# Side-chain substitutions in a nanobody directed at a guanylate kinase-like domain

The site on the guanylate kinase-like domain-containing protein from *Emiliania huxleyi* posed a problem of mixed chemistry. Its helices and loops set small alanine side chains among amides and charged groups, so a binder had to cover nonpolar surface while accommodating polar neighbours. All structures and binding effects described here were computed, and none was measured.

Target sequence: MGEHVSVVVLVGPSGAGKSTLQDAVAARHPDRVLRAVSHTTRAPREGEVDGREYNFVDRAAFEALANAGAFVETAEYSGNQYGSGATARQAAQQGKVCLQVLEPKGAESFRRLRDELGCRFVFVTAPREELVKRI

Starting nanobody: QVKLEESGGGLVQAGGSLRLSCAASGRTFDILVMGWFRQTPGKERELVAAINWDGTRTHYADSVKGRFTISRDNAKSTVYLQMNSLKPEDTAVYYCAAFIVRGGSAYWGPGTQVTVSS

Co-folded model of the target and the binder:
């Protein structure tokens, strides 16, 4: 496996501008950058859009994705399942880069899979302009 | 958009074999996982087998392990289900499904009937 980078993980405190940076970079490179979106079996709430807040799937779809190794991490909450990392695997499949926003706890799961996914971690405390240059 | 079409279903005696095919067309490079599901009247669809985009990871339901094999031919955008040692309880409509990351929902084929007589 080569040294291909498929995932850039933006890690930092709440309010550091991670999502704003994610959106800005994705908008500048729409053909090569994918914004990470997790999967859930819960129904969308009023105002939520499929593919934006979550990829909303039924249990059959979630089961197939999970069992075929599409997720980096899964969790269950209130009778619903959640899976993250499928965007990162898609990016690796397509030769693209996934921008993943994580809090420090969630970043641990991606660190453990660094070799498989080709992850690069960026701590967001720098001016947004400087971070965009590196991507 | 992805379009799926199954083939290879039919009637077979118990102990026999069938090979199902699922041809994918359209935006097939977006497919992350393909799988086979089956459904009998009055029951929910159940996952039979799944395979990831490069074929390195597969999954099988316990009821078919050792008898069924999922494989893919990336050049033809086709996934196969080899079904050996068929039993009457394998009788169902078999559906191919393709799962893409963006947009949530699976794409499904119209289904193919498999009937296993005793």
């Amino acid at each position: 496996m080569g040294e291909h980078v498929s995932v850039v993980v933006l890690v930092g405190p709440s309010g550091a501008g991670k999502s704003t940076l994610q959106d800005a970079v994705a908008a500048r490179h729409p053909d090569r950058v994918l914004r990470a979106v997790s999967h859930t079996t819960r129904a969308p709430r009023e105002g939520e859009v499929d593919g934006r807040e979550y990829n909303f799937v039924d249990r059959a779809a979630f089961e197939a994705l999970a069992n075929a190794g599409a997720f980096v991490e899964t969790a269950e909450y209130s009778g619903n399942q959640y899976g993250s990392g499928a965007t990162a695997r898609q990016a690796a499949q397509q030769g693209k880069v996934c921008l993943q926003v994580l809090e420090p706890k969630g970043a641990e799961s991606f660190r453990r899979l660094r070799d498989e996914l080709g992850c690069r971690f960026v701590f967001v405390t720098a001016p947004r302009e400087e971070l965009v240059k590196r991507i | 958009q992805v379009k799926l079409e199954e083939s290879g279903g039919g009637l077979v005696q118990a102990g026999g074999s069938l090979r199902l095919s699922c041809a994918a067309s359209g935006r097939t490079f977006d497919i992350l996982v393909m799988g086979w599901f089956r459904q009998t009247p009055g029951k929910e669809r159940e996952l039979v087998a799944a395979i990831n985009w490069d074929g390195t990871r597969t999954h099988y339901a316990d009821s078919v392990k050792g008898r069924f094999t999922i494989s893919r031919d990336n050049a033809k955008s086709t996934v196969y289900l080899q079904m050996n040692s068929l039993k009457p309880e394998d009788t169902a409509v078999y559906y191919c499904a393709a799962f893409i990351v963006r947009g949530g929902s699976a794409y499904w084929g119209p289904g193919t009937q498999v009937t296993v007589s005793s």

Numbering ran sequentially along each chain, without an antibody numbering scheme. Every substitution was made in the nanobody and compared with the current lead, initially the starting design. CDR1, CDR2 and CDR3 denote its binding loops.

## 1. Position 99

Isoleucine in place of Phe99, in CDR3, left predicted binding about the same. The phenyl ring had covered target Ala61, Ala64 and Leu65, and isoleucine reached all but Ala64. A smaller hydrocarbon apparently served this nonpolar helical patch adequately, but Phe99 was retained.

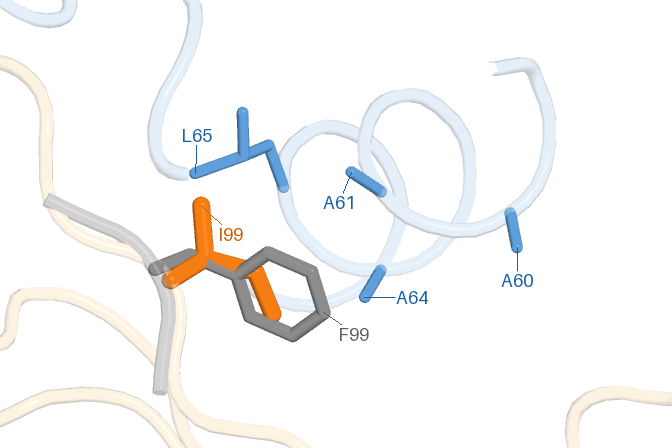
Isoleucine (orange) in place of Phe99 (gray), with target Ala60, Ala61, Ala64 and Leu65 (blue). Here and below, any dashes link polar atoms that lie close in one sampled model; the text follows the consensus of the predictions, so the two can differ.

## 2. Position 30

Asparagine in place of Asp30, in CDR1, made little difference to predicted binding and was not adopted. Both side chains hydrogen-bonded to target Gln94, suggesting that the negative charge was dispensable.

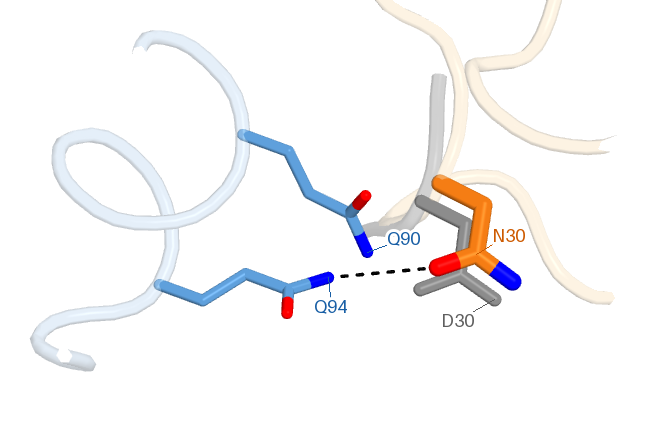
Asparagine in place of Asp30, with target Gln90 and Gln94.

## 3. Position 31

Leucine in place of Ile31, in CDR1, was predicted to boost binding, and the variant became the current lead. Isoleucine had made a backbone hydrogen bond to target Gln93, whereas leucine lay against Gln94. The nanobody's Phe29 and Asp30 each lost a hydrogen bond, while its Trp53 gained contact with target Ala70 and Arg89 and its Leu47 with target Asn67. The benefit may have come from this wider resettling.

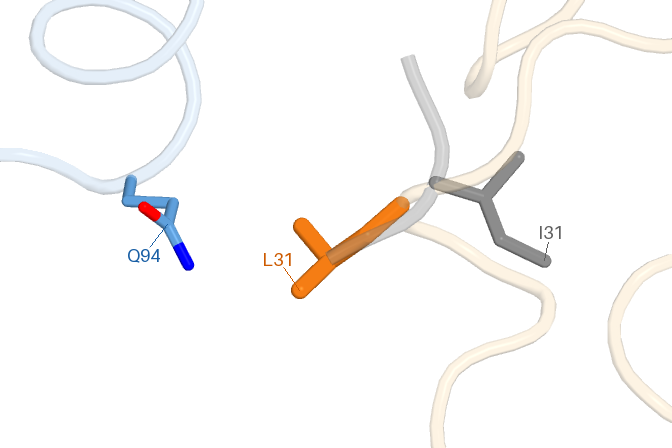
Leucine in place of Ile31, with target Gln94.

## 4. Position 50

Glycine in place of Ala50, in CDR2, was predicted to diminish binding sharply and was discarded. Alanine had only grazed target Ala64 and Ala68, and the variant could not be placed reliably on the target. Removing the methyl group may have loosened the nanobody's own structure, although the contacts could not establish this.

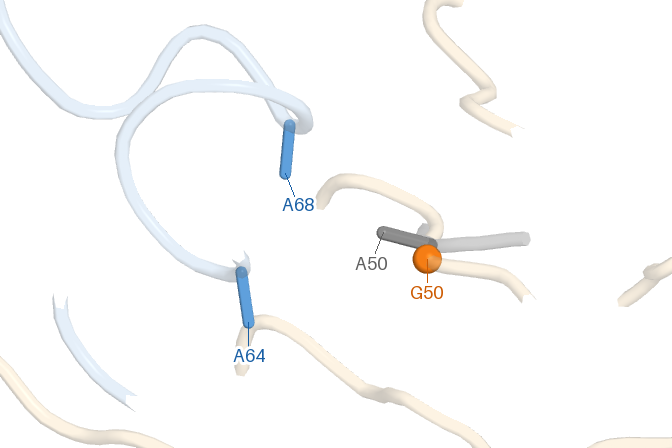
Glycine in place of Ala50, with target Ala64 and Ala68.

## 5. Position 102

A boost in binding was predicted for asparagine in place of Arg102, in CDR3, and the substitution was carried forward. Arginine had merely brushed target Gly51 and Asn55. Asparagine nestled against target Thr87 and Gln90 and hydrogen-bonded to both, as suits a short amide that can donate and accept. The nanobody backbone also lost a bond from Val101 to target Asn55 and gained one from Gly103 to target His39.

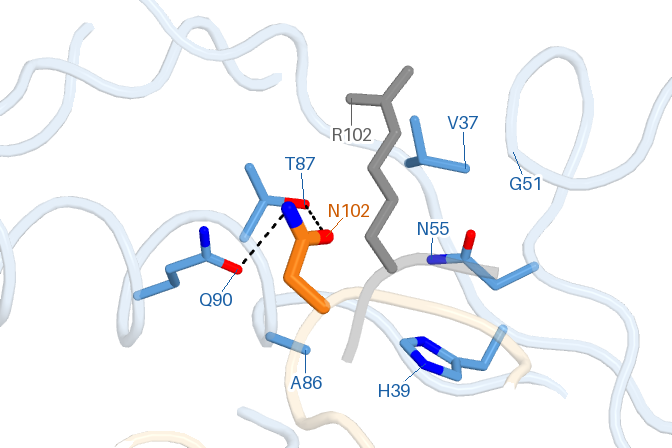
Asparagine in place of Arg102, with target Val37, His39, Gly51, Asn55, Ala86, Thr87 and Gln90.

## 6. Position 59

Arginine in place of His59, in CDR2, was predicted to diminish binding greatly, so histidine stayed. Both residues rested against target Asn67, but the nanobody's Arg57 lost its hydrogen bond to that residue's backbone, and Gly103 lost its bond to target His39. A second long, positive side chain near Arg57 may have disturbed the fit.

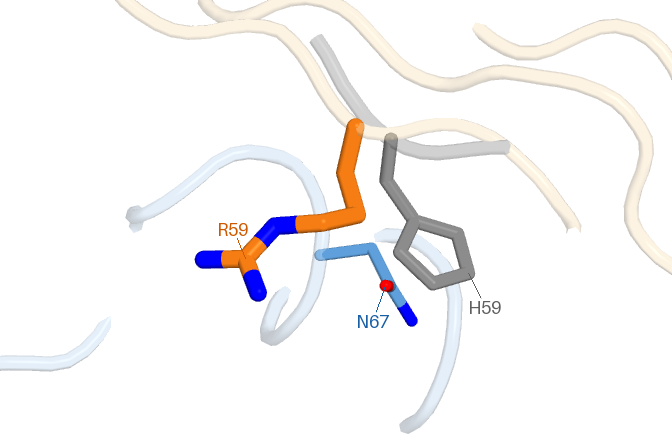
Arginine in place of His59, with target Asn67.

## 7. Position 99

With tyrosine in place of Phe99, predicted binding fell steeply, and the current lead stood. The CDR3 ring still covered target Ala61, Ala64 and Leu65, although the nanobody's Arg57 and Val101 each lost a hydrogen bond and His59 gained one. The added hydroxyl was plausibly crowded, or stripped of water without finding a partner on this nonpolar patch.

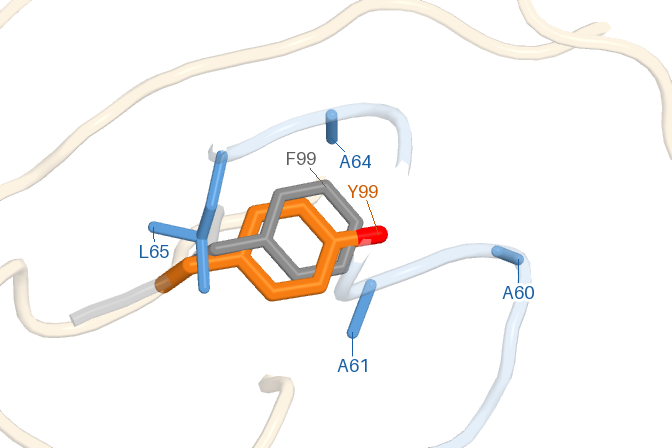
Tyrosine in place of Phe99, with target Ala60, Ala61, Ala64 and Leu65.

## 8. Position 33

Lysine in place of Val33, in CDR1, was predicted to diminish binding severely and was dropped. Valine had fitted against target Leu65 and Ala68, while the variant yielded no dependable binding geometry. A long, charged side chain probably could not be housed against these hydrocarbon groups.

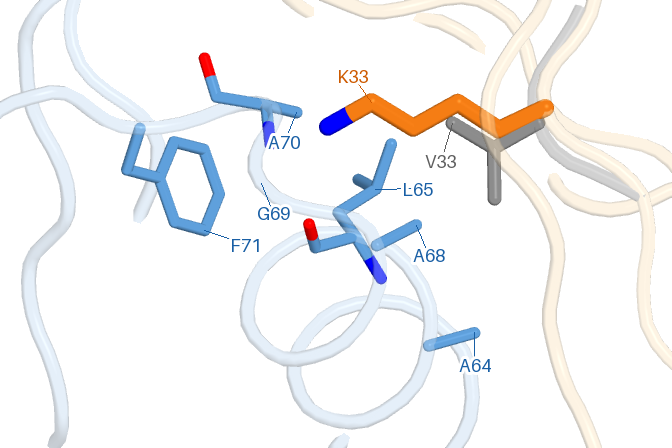
Lysine in place of Val33, superimposed on the earlier design's pose, with target Ala64, Leu65, Ala68, Gly69, Ala70 and Phe71.

## 9. Position 104

For glutamate in place of Gly104, in CDR3, the prediction was greatly diminished binding, and glycine was kept. Glycine had skimmed target Asp50, Asn55, Phe56 and Val57, and glutamate skimmed only the first two. The nanobody's Asn102 came away from target Thr87, and Gly103 lost its bond to target His39. Repulsion between the new carboxylate and target Asp50 may have displaced the loop.

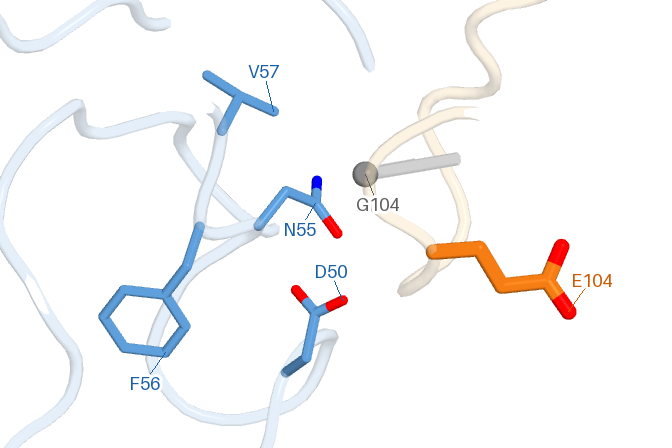
Glutamate in place of Gly104, with target Asp50, Asn55, Phe56 and Val57.

## 10. Position 101

Leucine in place of Val101, in CDR3, was predicted to boost binding and joined Leu31 and Asn102 in the current lead. The backbone hydrogen bond to target His39 persisted, while side-chain contact moved from target Ala86 to Ala70, Arg89 and Gln90. The longer side chain presumably reached more nonpolar surface, including the methylene groups of arginine and glutamine. The nanobody's Asn102 also added a backbone bond to target Gln90.

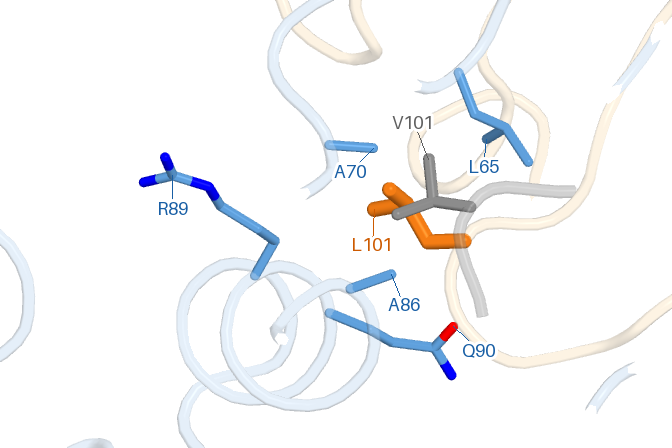
Leucine in place of Val101, with target Leu65, Ala70, Ala86, Arg89 and Gln90.

## 11. Position 59

Predicted binding held steady with asparagine in place of His59, and the current lead was unchanged. The amide touched target Asn67 as the imidazole had. Beside the arginine result, this suggested that this CDR2 position suited compact, largely uncharged polar groups.

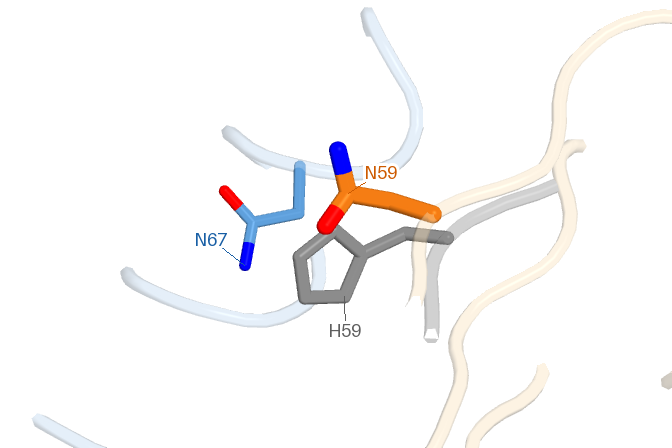
Asparagine in place of His59, with target Asn67.

## 12. Position 31

Serine in place of Leu31 was predicted to diminish binding and was set aside. Leucine had by then spanned target Gln90, Gln93 and Gln94, whereas serine scarcely reached Gln93. The nanobody's Asn102 also lost its hold on target Thr87. Although polar, this glutamine-rich surface appeared to favor nonpolar bulk from CDR1.

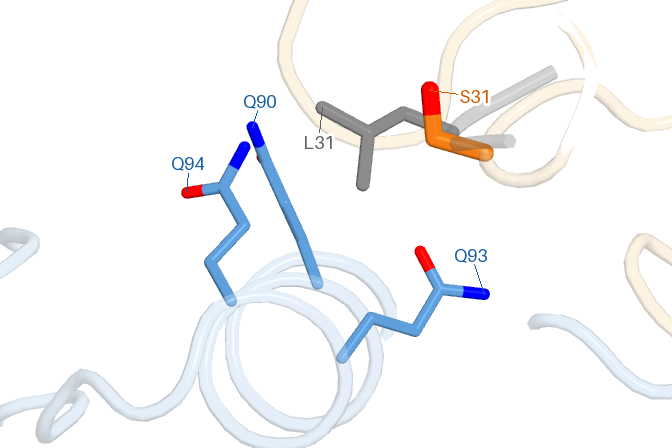
Serine in place of Leu31, with target Gln90, Gln93 and Gln94.

## 13. Position 99

Tyrosine in place of Phe99, now alongside Leu101, was predicted to diminish binding sharply and was not kept. The ring again covered target Ala61, Ala64 and Leu65, but this time the nanobody's framework Trp108 lost contact with target Ala60. A repeated penalty with different surrounding losses pointed to the hydroxyl itself.

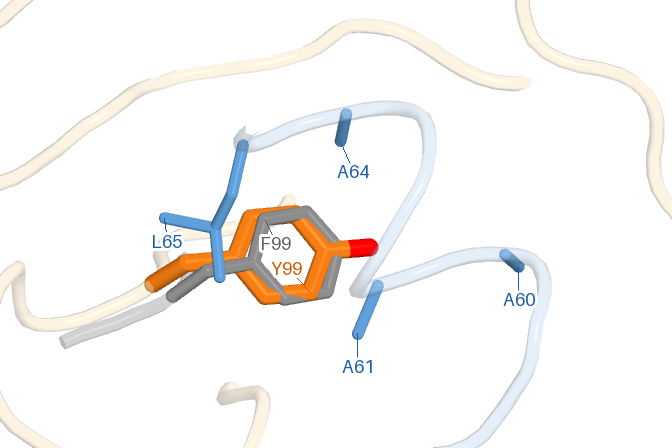
Tyrosine in place of Phe99 in the Leu101 background, with target Ala60, Ala61, Ala64 and Leu65.

## 14. Position 31

Isoleucine in place of Leu31, a reversion, had no clear effect on predicted binding, so leucine remained. Isoleucine met target Gln90 and Gln94 but not Gln93. Leucine's earlier advantage thus seemed to depend on context, having faded after the changes in CDR3.

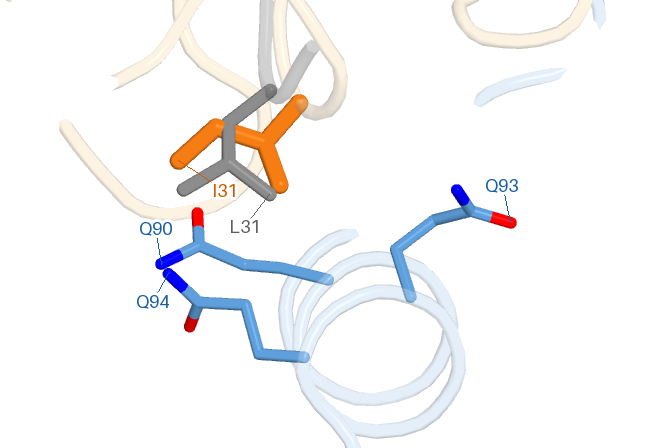
Isoleucine in place of Leu31, with target Gln90, Gln93 and Gln94.

## 15. Position 104

Tyrosine in place of Gly104 was predicted to leave binding essentially unaltered and was not taken up. Where glycine had made only glancing contact, the ring lay against target Asp50, Gly51 and Asn55. Tolerance of so large a group suggested that charge, more than size, had counted against glutamate.

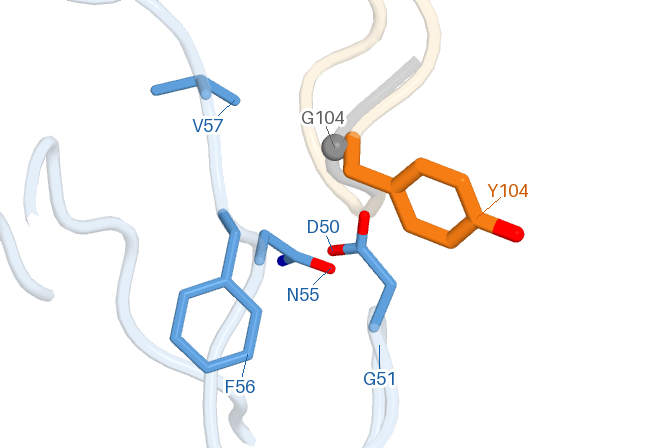
Tyrosine in place of Gly104, with target Asp50, Gly51, Asn55, Phe56 and Val57.

## 16. Position 100

Little changed in predicted binding with leucine in place of Ile100, in CDR3, and isoleucine was retained. Isoleucine had lightly touched target His39, Leu65 and Gln90, while leucine made a backbone hydrogen bond to His39. Any gain was perhaps offset by the nanobody's Arg57, which left target Asn67, Ala68 and Gly69 and approached the like-charged Arg89.

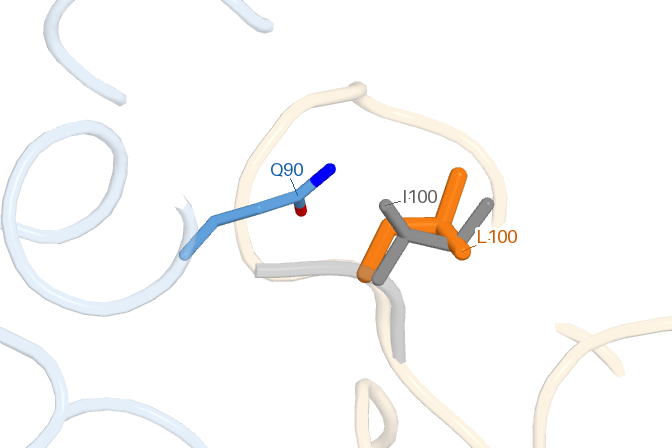
Leucine in place of Ile100, with target Gln90.

## 17. Position 102

Leucine in place of Asn102 was predicted to diminish binding, and asparagine stayed. Leucine preserved contact with target Thr87 and Gln90 but hydrogen-bonded to neither. New backbone bonds from the nanobody's Gly103 and Gly104 to target Asn55 and Asp50 evidently did not compensate. Since the two side chains are similar in size, the amide's polarity probably mattered.

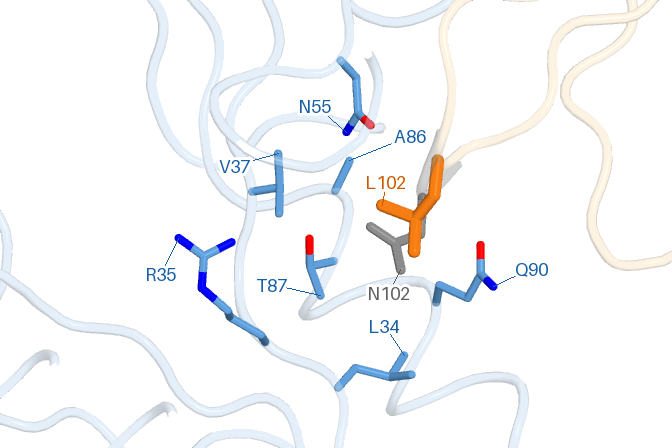
Leucine in place of Asn102, with target Leu34, Arg35, Val37, Asn55, Ala86, Thr87 and Gln90.

## What the predictions favored

The best design came from trial 10 and carried Leu31, Leu101 and Asn102. Its interface was modelled with confidence, and it was predicted to bind far better than the starting nanobody.

Final nanobody: QVKLEESGGGLVQAGGSLRLSCAASGRTFDLLVMGWFRQTPGKERELVAAINWDGTRTHYADSVKGRFTISRDNAKSTVYLQMNSLKPEDTAVYYCAAFILNGGSAYWGPGTQVTVSS

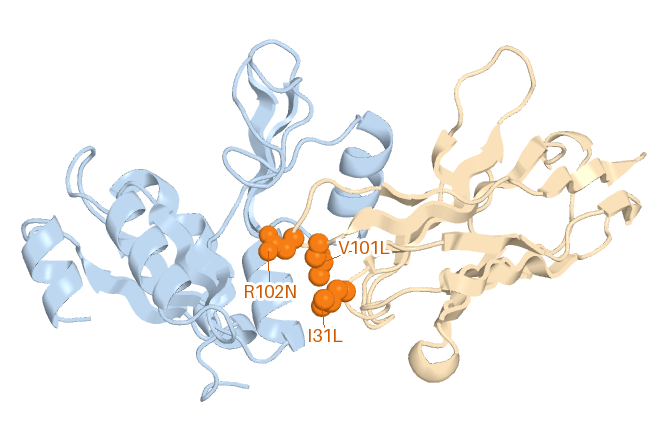
The final complex, with the target pale blue, the nanobody pale orange and the side chains that differ from the start as orange spheres.

The predictions favored hydrocarbon against the target's patch of Ala61, Ala64, Leu65 and Ala68, supplied by nanobody Val33 and by phenylalanine or isoleucine at 99. Along the helical stretch from target Thr87 to Gln94, they favored leucine or isoleucine at nanobody position 31, leucine at 101 and a hydrogen-bonding asparagine at 102. Nanobody Trp53 and Arg57, never varied, covered the turn around target Gly69, the CDR3 backbone bonded to target His39, and histidine or asparagine at 59 suited target Asn67.

The largest predicted penalties in the nanobody came from lysine at 33, glycine at 50, arginine at 59, tyrosine at 99 and glutamate at 104. Serine at 31 and leucine at 102 were also disfavored. Overall, the predictions favored keeping hydroxyls and charges off the nonpolar patch, keeping negative charge away from target Asp50, and giving target Thr87 and Gln90 a polar partner.